Mutating a nanobody against a bacterial Knr4/Smi1-like protein

The surface this nanobody covers on its target, a bacterial Knr4/Smi1-like domain-containing protein, is built from helices and neighbouring loops and strands, with tyrosines and leucines lying among acidic side chains. All structures and outcomes here are computed rather than measured, so real binding may differ.

Target sequence: MEALKQRLEKAITEGIQARQRYYDSIELDAEQELGEPAAEASIQKLESILGTALPPSYRAFLLLHNGWKEIDGGVDLVPLEELLGITNEHDLSAWKQSALDSGDDVAARSLVIGASLITATKYLLDPVAASQDGEWPLLQYHHEIEAEVPSFIEWLEDSVEEYLELAELDMSDDE

Starting nanobody: DVQLVESGGGLVQPGGSLRLSCAASESISSFKRLAWYRQGPGEQRELVAVILSSGAEFYADSVKGRFTISRDNAKNMVYLLMSNLRPEDTAVYYCNRNKNAPWGQGTQVTVSS

Mutations are always in the binder, and the residues they contact belong to the target. The first is Ser54→Asp in CDR2, where serine lightly brushes Gln140, Glu146 and Glu162. In this binder, the mutation is predicted to impair binding. No reliable pose emerges, but repulsion from the two glutamates is a plausible cause.

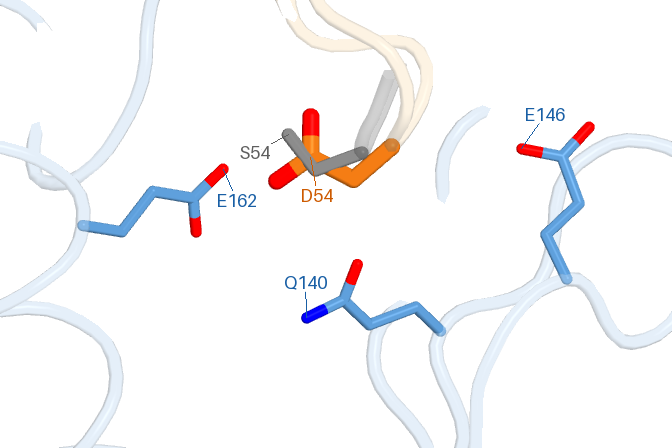
Ser54→Asp overlaid on the earlier pose, with the old side chain gray, the new one orange, and target Gln140, Glu146 and Glu162 blue. Each close-up shows one of several predicted models, with close polar atoms joined by dashes; a bond that most other predictions lack is treated as absent in the text.

Phe58→Ser changes a CDR2 ring that rests against target Tyr22, Tyr23, Gly73 and Tyr163. The variant is a worse predicted binder than the starting design. Its placement is uncertain, though serine is probably too small and polar for this aromatic patch.

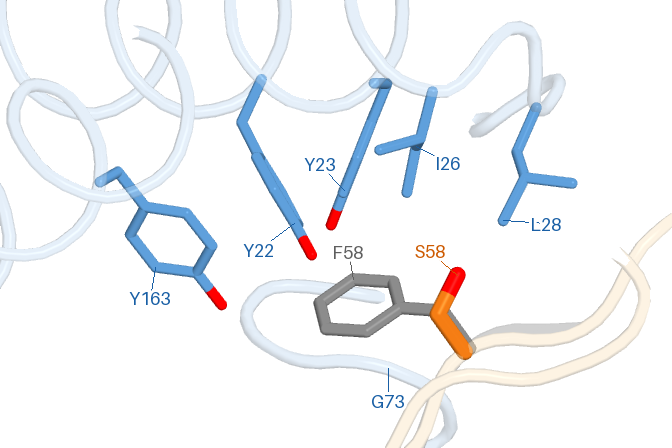
Phe58→Ser overlaid on the earlier pose, near target Tyr22, Tyr23 and Tyr163.

Lys32→Glu reverses a CDR1 charge that forms a salt bridge with target Glu165. For binding, the mutation is expected to be detrimental. The complex cannot be modelled confidently, but an attraction has presumably become a repulsion.

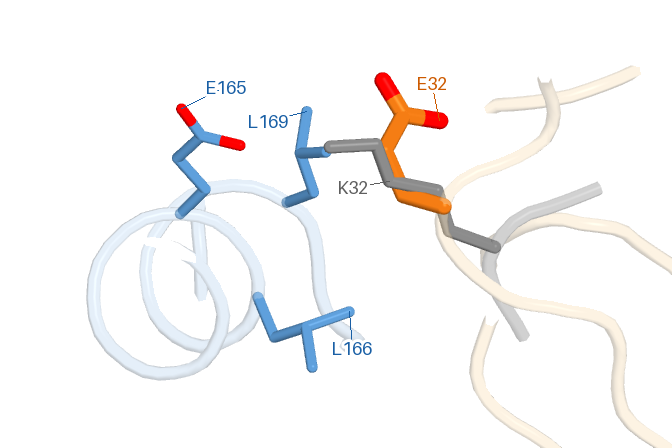
Lys32→Glu beside target Glu165, Leu166 and Leu169.

Ala56→Asn alters a CDR2 residue that grazes target Asp72 and Gly73. Introducing it improves predicted binding, and this variant becomes the working design. Asparagine hydrogen-bonds to target Tyr123, which alanine's methyl cannot do, and that may outweigh lost packing between binder Leu47 and target Leu28.

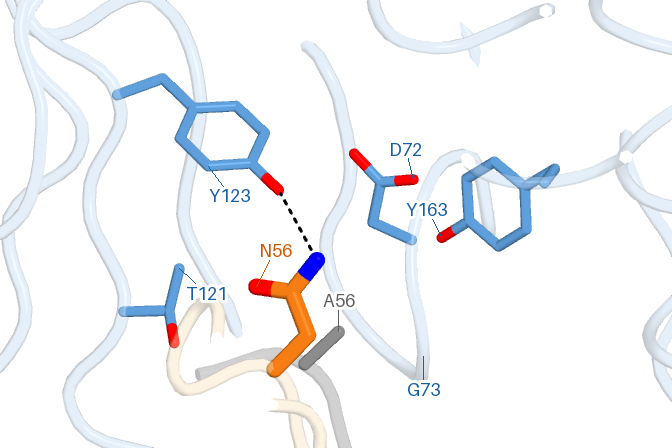
Ala56→Asn near target Asp72, Gly73 and Tyr123.

In Gly55→His/Lys99→Asn, the CDR2 glycine has only glancing contact with target Thr121 and His142, as does the CDR3 lysine with Asp170. The variant is modelled as a far worse binder than the working design. With two mutations and no dependable pose, the cause stays open.

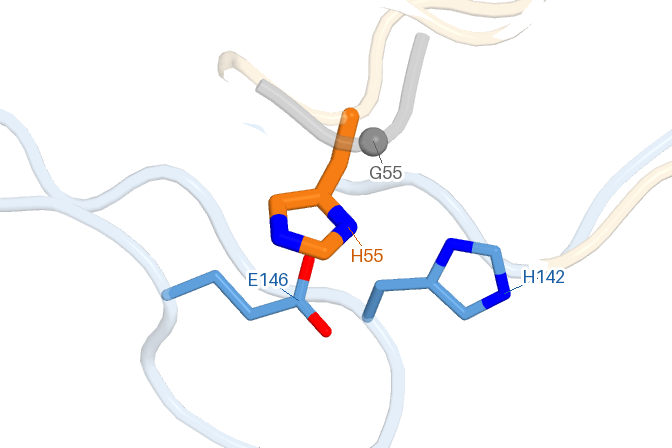
Gly55→His near target His142 and Glu146.

Asn100→Phe replaces a CDR3 residue that skims target Asp170, Met171 and Ser172. The computed effect on binding is strongly detrimental. There is no trustworthy pose, but a bulky ring may fit poorly at the end of this target helix.

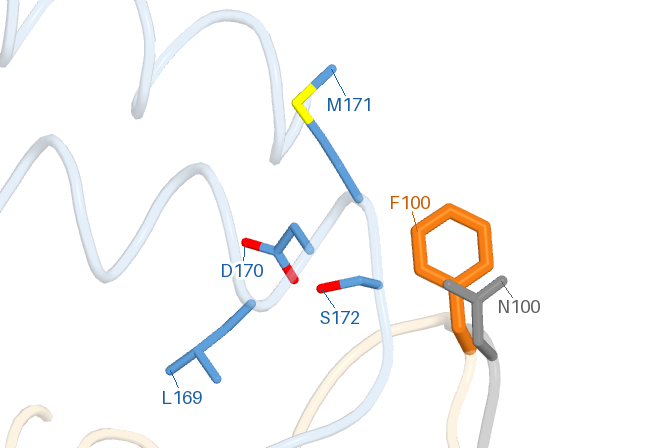
Asn100→Phe beside target Asp170, Met171 and Ser172.

Arg97→Glu/Asn98→Gly is also in CDR3, where the arginine has no stable partner and the asparagine just reaches target Leu169 and Asp170. Together the mutations are predicted to improve binding, and both are kept. Glu97 only brushes Leu169 and Gly98 retains the same faint contacts, so the interface explains little. Glycine's flexibility might help the loop settle, but neither mutation is tested alone.

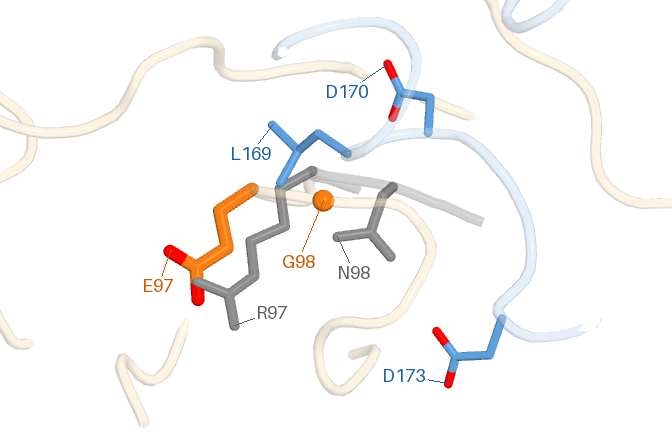
Arg97→Glu/Asn98→Gly near target Leu169, Asp170 and Asp173.

Leu52→Tyr/Glu97→Phe changes a CDR2 leucine lying against target Leu166, along with the new glutamate near Leu169. This variant is expected to bind far worse than the working design. The pose changes: Tyr52 meets Glu162, Glu165 and Leu166 and hydrogen-bonds to Glu165, while Phe97 finds no lasting contact. Perhaps one or both rings cannot fit the earlier arrangement.

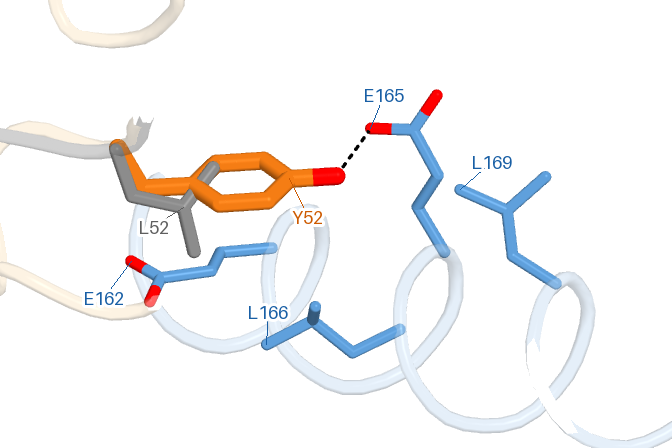
Leu52→Tyr near target Glu162, Glu165 and Leu166, with the old binder overlaid on the new pose.

Lys32→Leu/Lys99→Arg/Asn100→Phe spans CDR1 and CDR3. Lys32 salt-bridges to target Glu165 and leans on Leu169, Lys99 has a backbone hydrogen bond to Leu169 and rests on Asp170, and Asn100 loosely borders that stretch. For predicted binding, the combination is strongly detrimental. Leu32 contacts Glu165 and Leu166 without a salt bridge, Arg99 keeps only the Asp170 packing, and Phe100 makes little contact. The lost bonds may matter, but Asn100→Phe alone already causes a large drop.

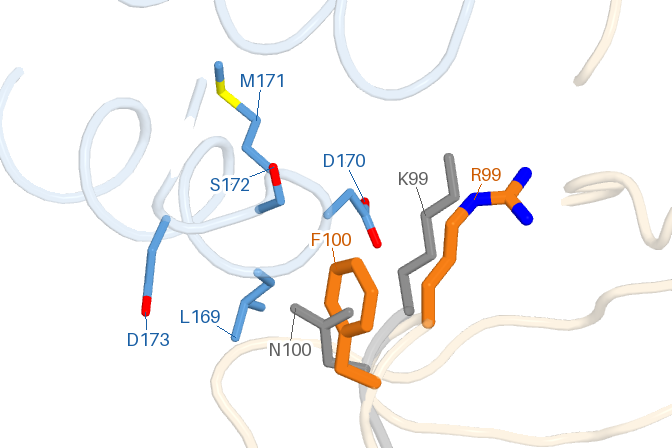
Lys99→Arg/Asn100→Phe beside target Leu169, Asp170 and Ser172.

Ser54→His revisits the serine at the fringe of target Gln140 and Glu146. The mutation has essentially no effect on predicted binding and is not kept. Histidine packs against and hydrogen-bonds to Gln140 and Glu162, and the backbone of binder Gly55 bonds to target His142. The cost of stripping water from these polar groups may cancel the gain.

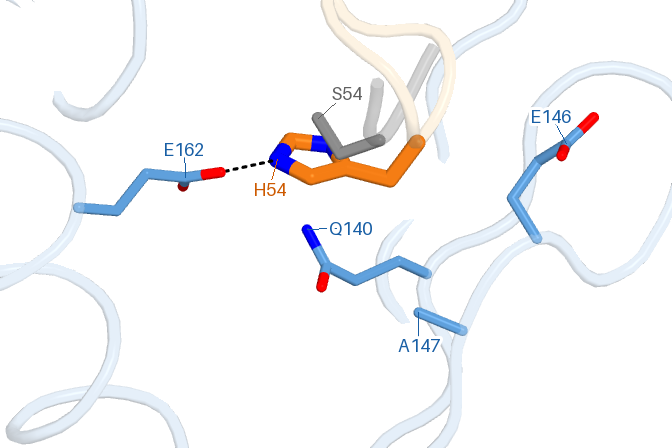
Ser54→His near target Gln140, Glu146 and Glu162.

Phe58→Leu replaces the ring now lying on target Tyr22, Asp72, Gly73 and Tyr163. The variant is a worse predicted binder than the working design. Leucine holds only Tyr22, and binder Glu57 loses its packing against target Thr119. Hydrophobicity apparently is not enough without the reach to span the patch.

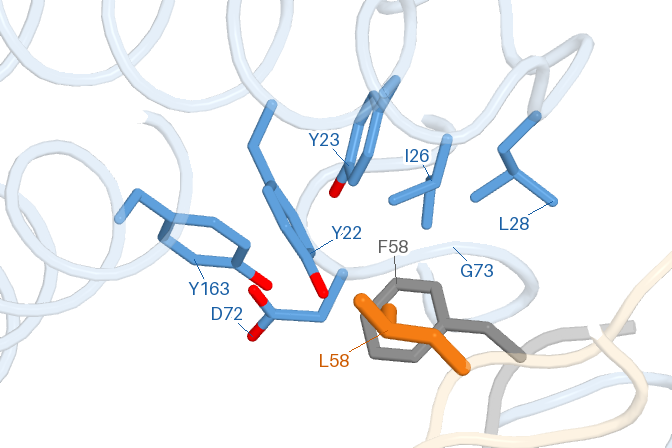
Phe58→Leu among target Tyr22, Asp72, Gly73 and Tyr163.

Glu57→Leu changes a CDR2 residue that sits against target Thr119 and His142 and hydrogen-bonds to the histidine. Its modelled effect on binding is detrimental. Leucine keeps only Thr119, and the bond from binder Asn56 to target Tyr123 disappears, suggesting that the glutamate's polar contact helps position the loop.

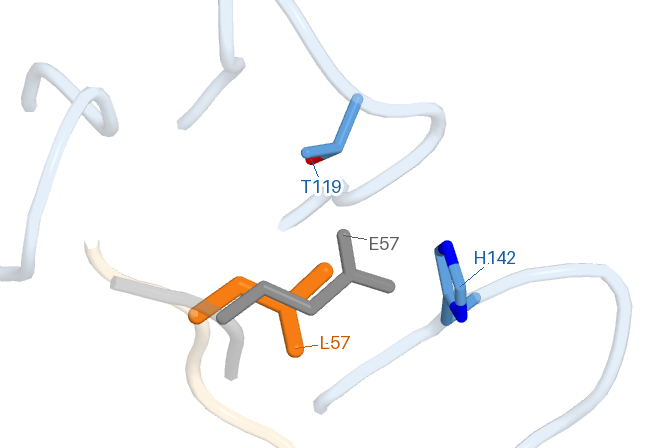
Glu57→Leu beside target Thr119 and His142.

Arg33→Gln replaces a CDR1 arginine that leans on target Leu166 and salt-bridges to Asp170. In this binder it is predicted to improve binding, and it joins the working design. Glutamine hydrogen-bonds to Tyr22 and Asp170 and nestles against Leu166 and Leu169. Binder Lys99 gains a hydrogen bond to the target backbone at Ser25, as does Asn100 at Glu168 and Leu169, although binder Phe58 loses Tyr22. The shorter side chain may let CDR3 sit closer.

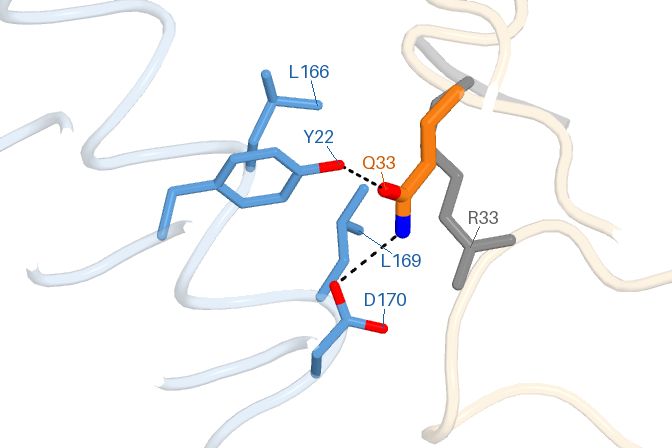
Arg33→Gln among target Tyr22, Leu166, Leu169 and Asp170.

Gly55→Asn/Phe58→Met/Asn100→Ser spans CDR2 and CDR3. Gly55 grazes target His142, Phe58 now covers Tyr23, Leu28, Asp72, Gly73 and Tyr163, and Asn100 bonds to the backbone of Glu168 and Leu169. The variant is expected to bind better than the working design, and all three mutations carry forward. Asn55 touches and hydrogen-bonds to Glu146, Met58 covers the ring's patch plus Tyr22, and Ser100 bonds to Leu169's backbone through both main chain and side chain. Binder Leu52 also reaches Tyr22. Long, flexible methionine may adapt where leucine cannot, but the credit cannot be assigned to any one mutation.

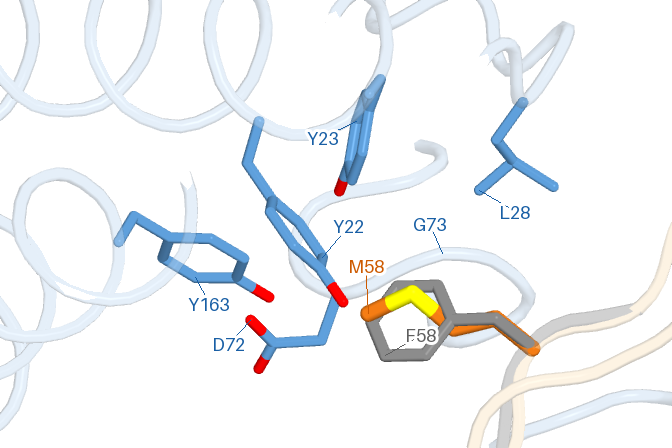
Phe58→Met among target Tyr22, Tyr23, Leu28 and Tyr163.

Leu52→Phe/Gly98→Thr changes the leucine against target Tyr22 and Leu166 and the glycine skirting Leu169 and Asp170. For binding, the pair is computed to be detrimental. Phe52 keeps the same partners and Thr98 presses on Leu169, but binder Met58 loses Tyr22, and Lys99 loses its backbone bond to Leu169 and its packing against Asp170. The extra bulk probably displaces neighbouring contacts.

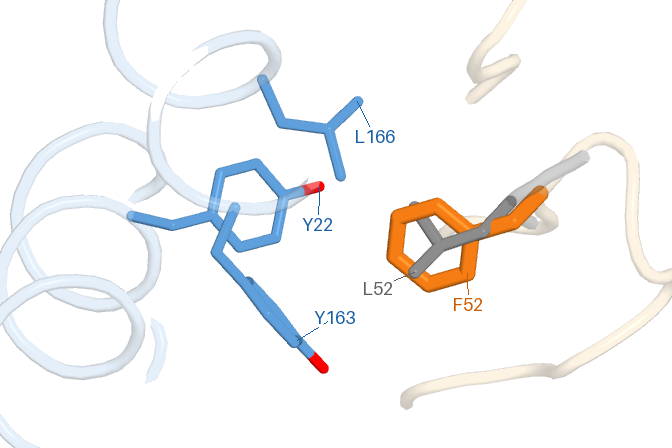
Leu52→Phe near target Tyr22, Tyr163 and Leu166.

Gln33→Trp replaces the glutamine that links target Tyr22 and Asp170 while resting on Leu166 and Leu169. Introducing it is predicted to impair binding severely. No convincing pose results, but tryptophan is likely too large and cannot reproduce that hydrogen bonding.

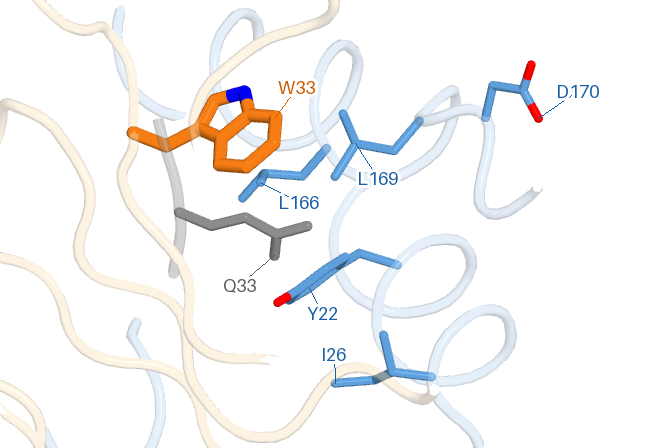
Gln33→Trp among target Tyr22, Leu166, Leu169 and Asp170.

Asn56→Phe changes the asparagine now hydrogen-bonded to the backbone of target Asp72. The variant is modelled as a worse binder than the working design. The ring lies against Asp72, Thr121, Tyr123 and Gln140, but covering these largely polar neighbours seemingly does not repay the lost bond.

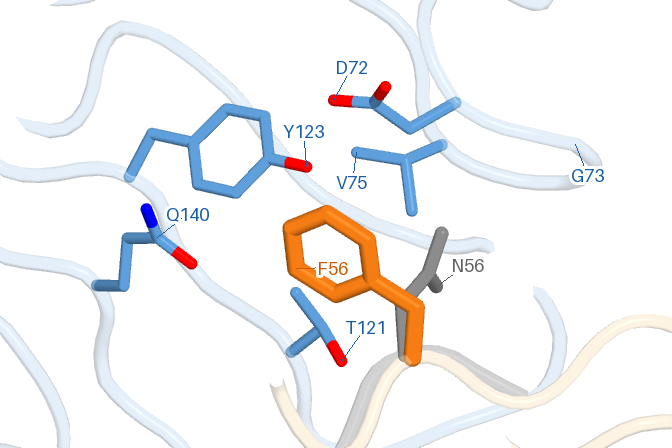
Asn56→Phe near target Asp72, Thr121, Tyr123 and Gln140.

The best design overall carries Arg33→Gln/Gly55→Asn/Ala56→Asn/Phe58→Met/Arg97→Glu/Asn98→Gly/Asn100→Ser. It is predicted to bind far better than the start, with a confidently modelled interface.

Its sequence: DVQLVESGGGLVQPGGSLRLSCAASESISSFKQLAWYRQGPGEQRELVAVILSSNNEMYADSVKGRFTISRDNAKNMVYLLMSNLRPEDTAVYYCNEGKSAPWGQGTQVTVSS

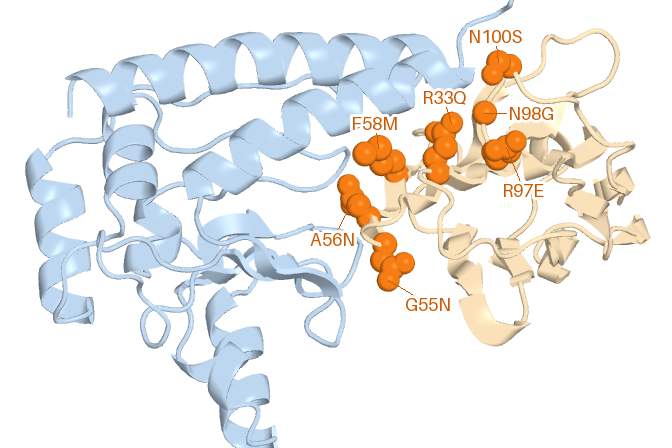
The whole final complex, with the target pale blue, the binder pale orange, and side chains that differ from the start as orange spheres.

Against this target, the predictions favor a hydrophobic centre surrounded by well-placed polar groups. Binder position 58 needs the reach of methionine or phenylalanine across the target's tyrosines, with Leu52 nearby on target Leu166. Glutamine suits position 33, linking target Tyr22 and Asp170, and Lys32 complements target Glu165. In CDR2, Asn56 and Glu57 fare better than the hydrophobic alternatives tried, while in CDR3, Lys99 and a small polar residue at 100 engage the target's backbone. Binder Asn55, Met58, Glu97, Gly98 and Ser100 are supported only in combinations.

The predictions disfavor acidic residues at binder positions 32 and 54, short side chains at 58, and aromatic rings at 33, 56 and 100, and possibly at 52, where they appear only alongside other mutations. Extra contacts alone do not ensure better predicted binding, especially when they cost an existing hydrogen bond.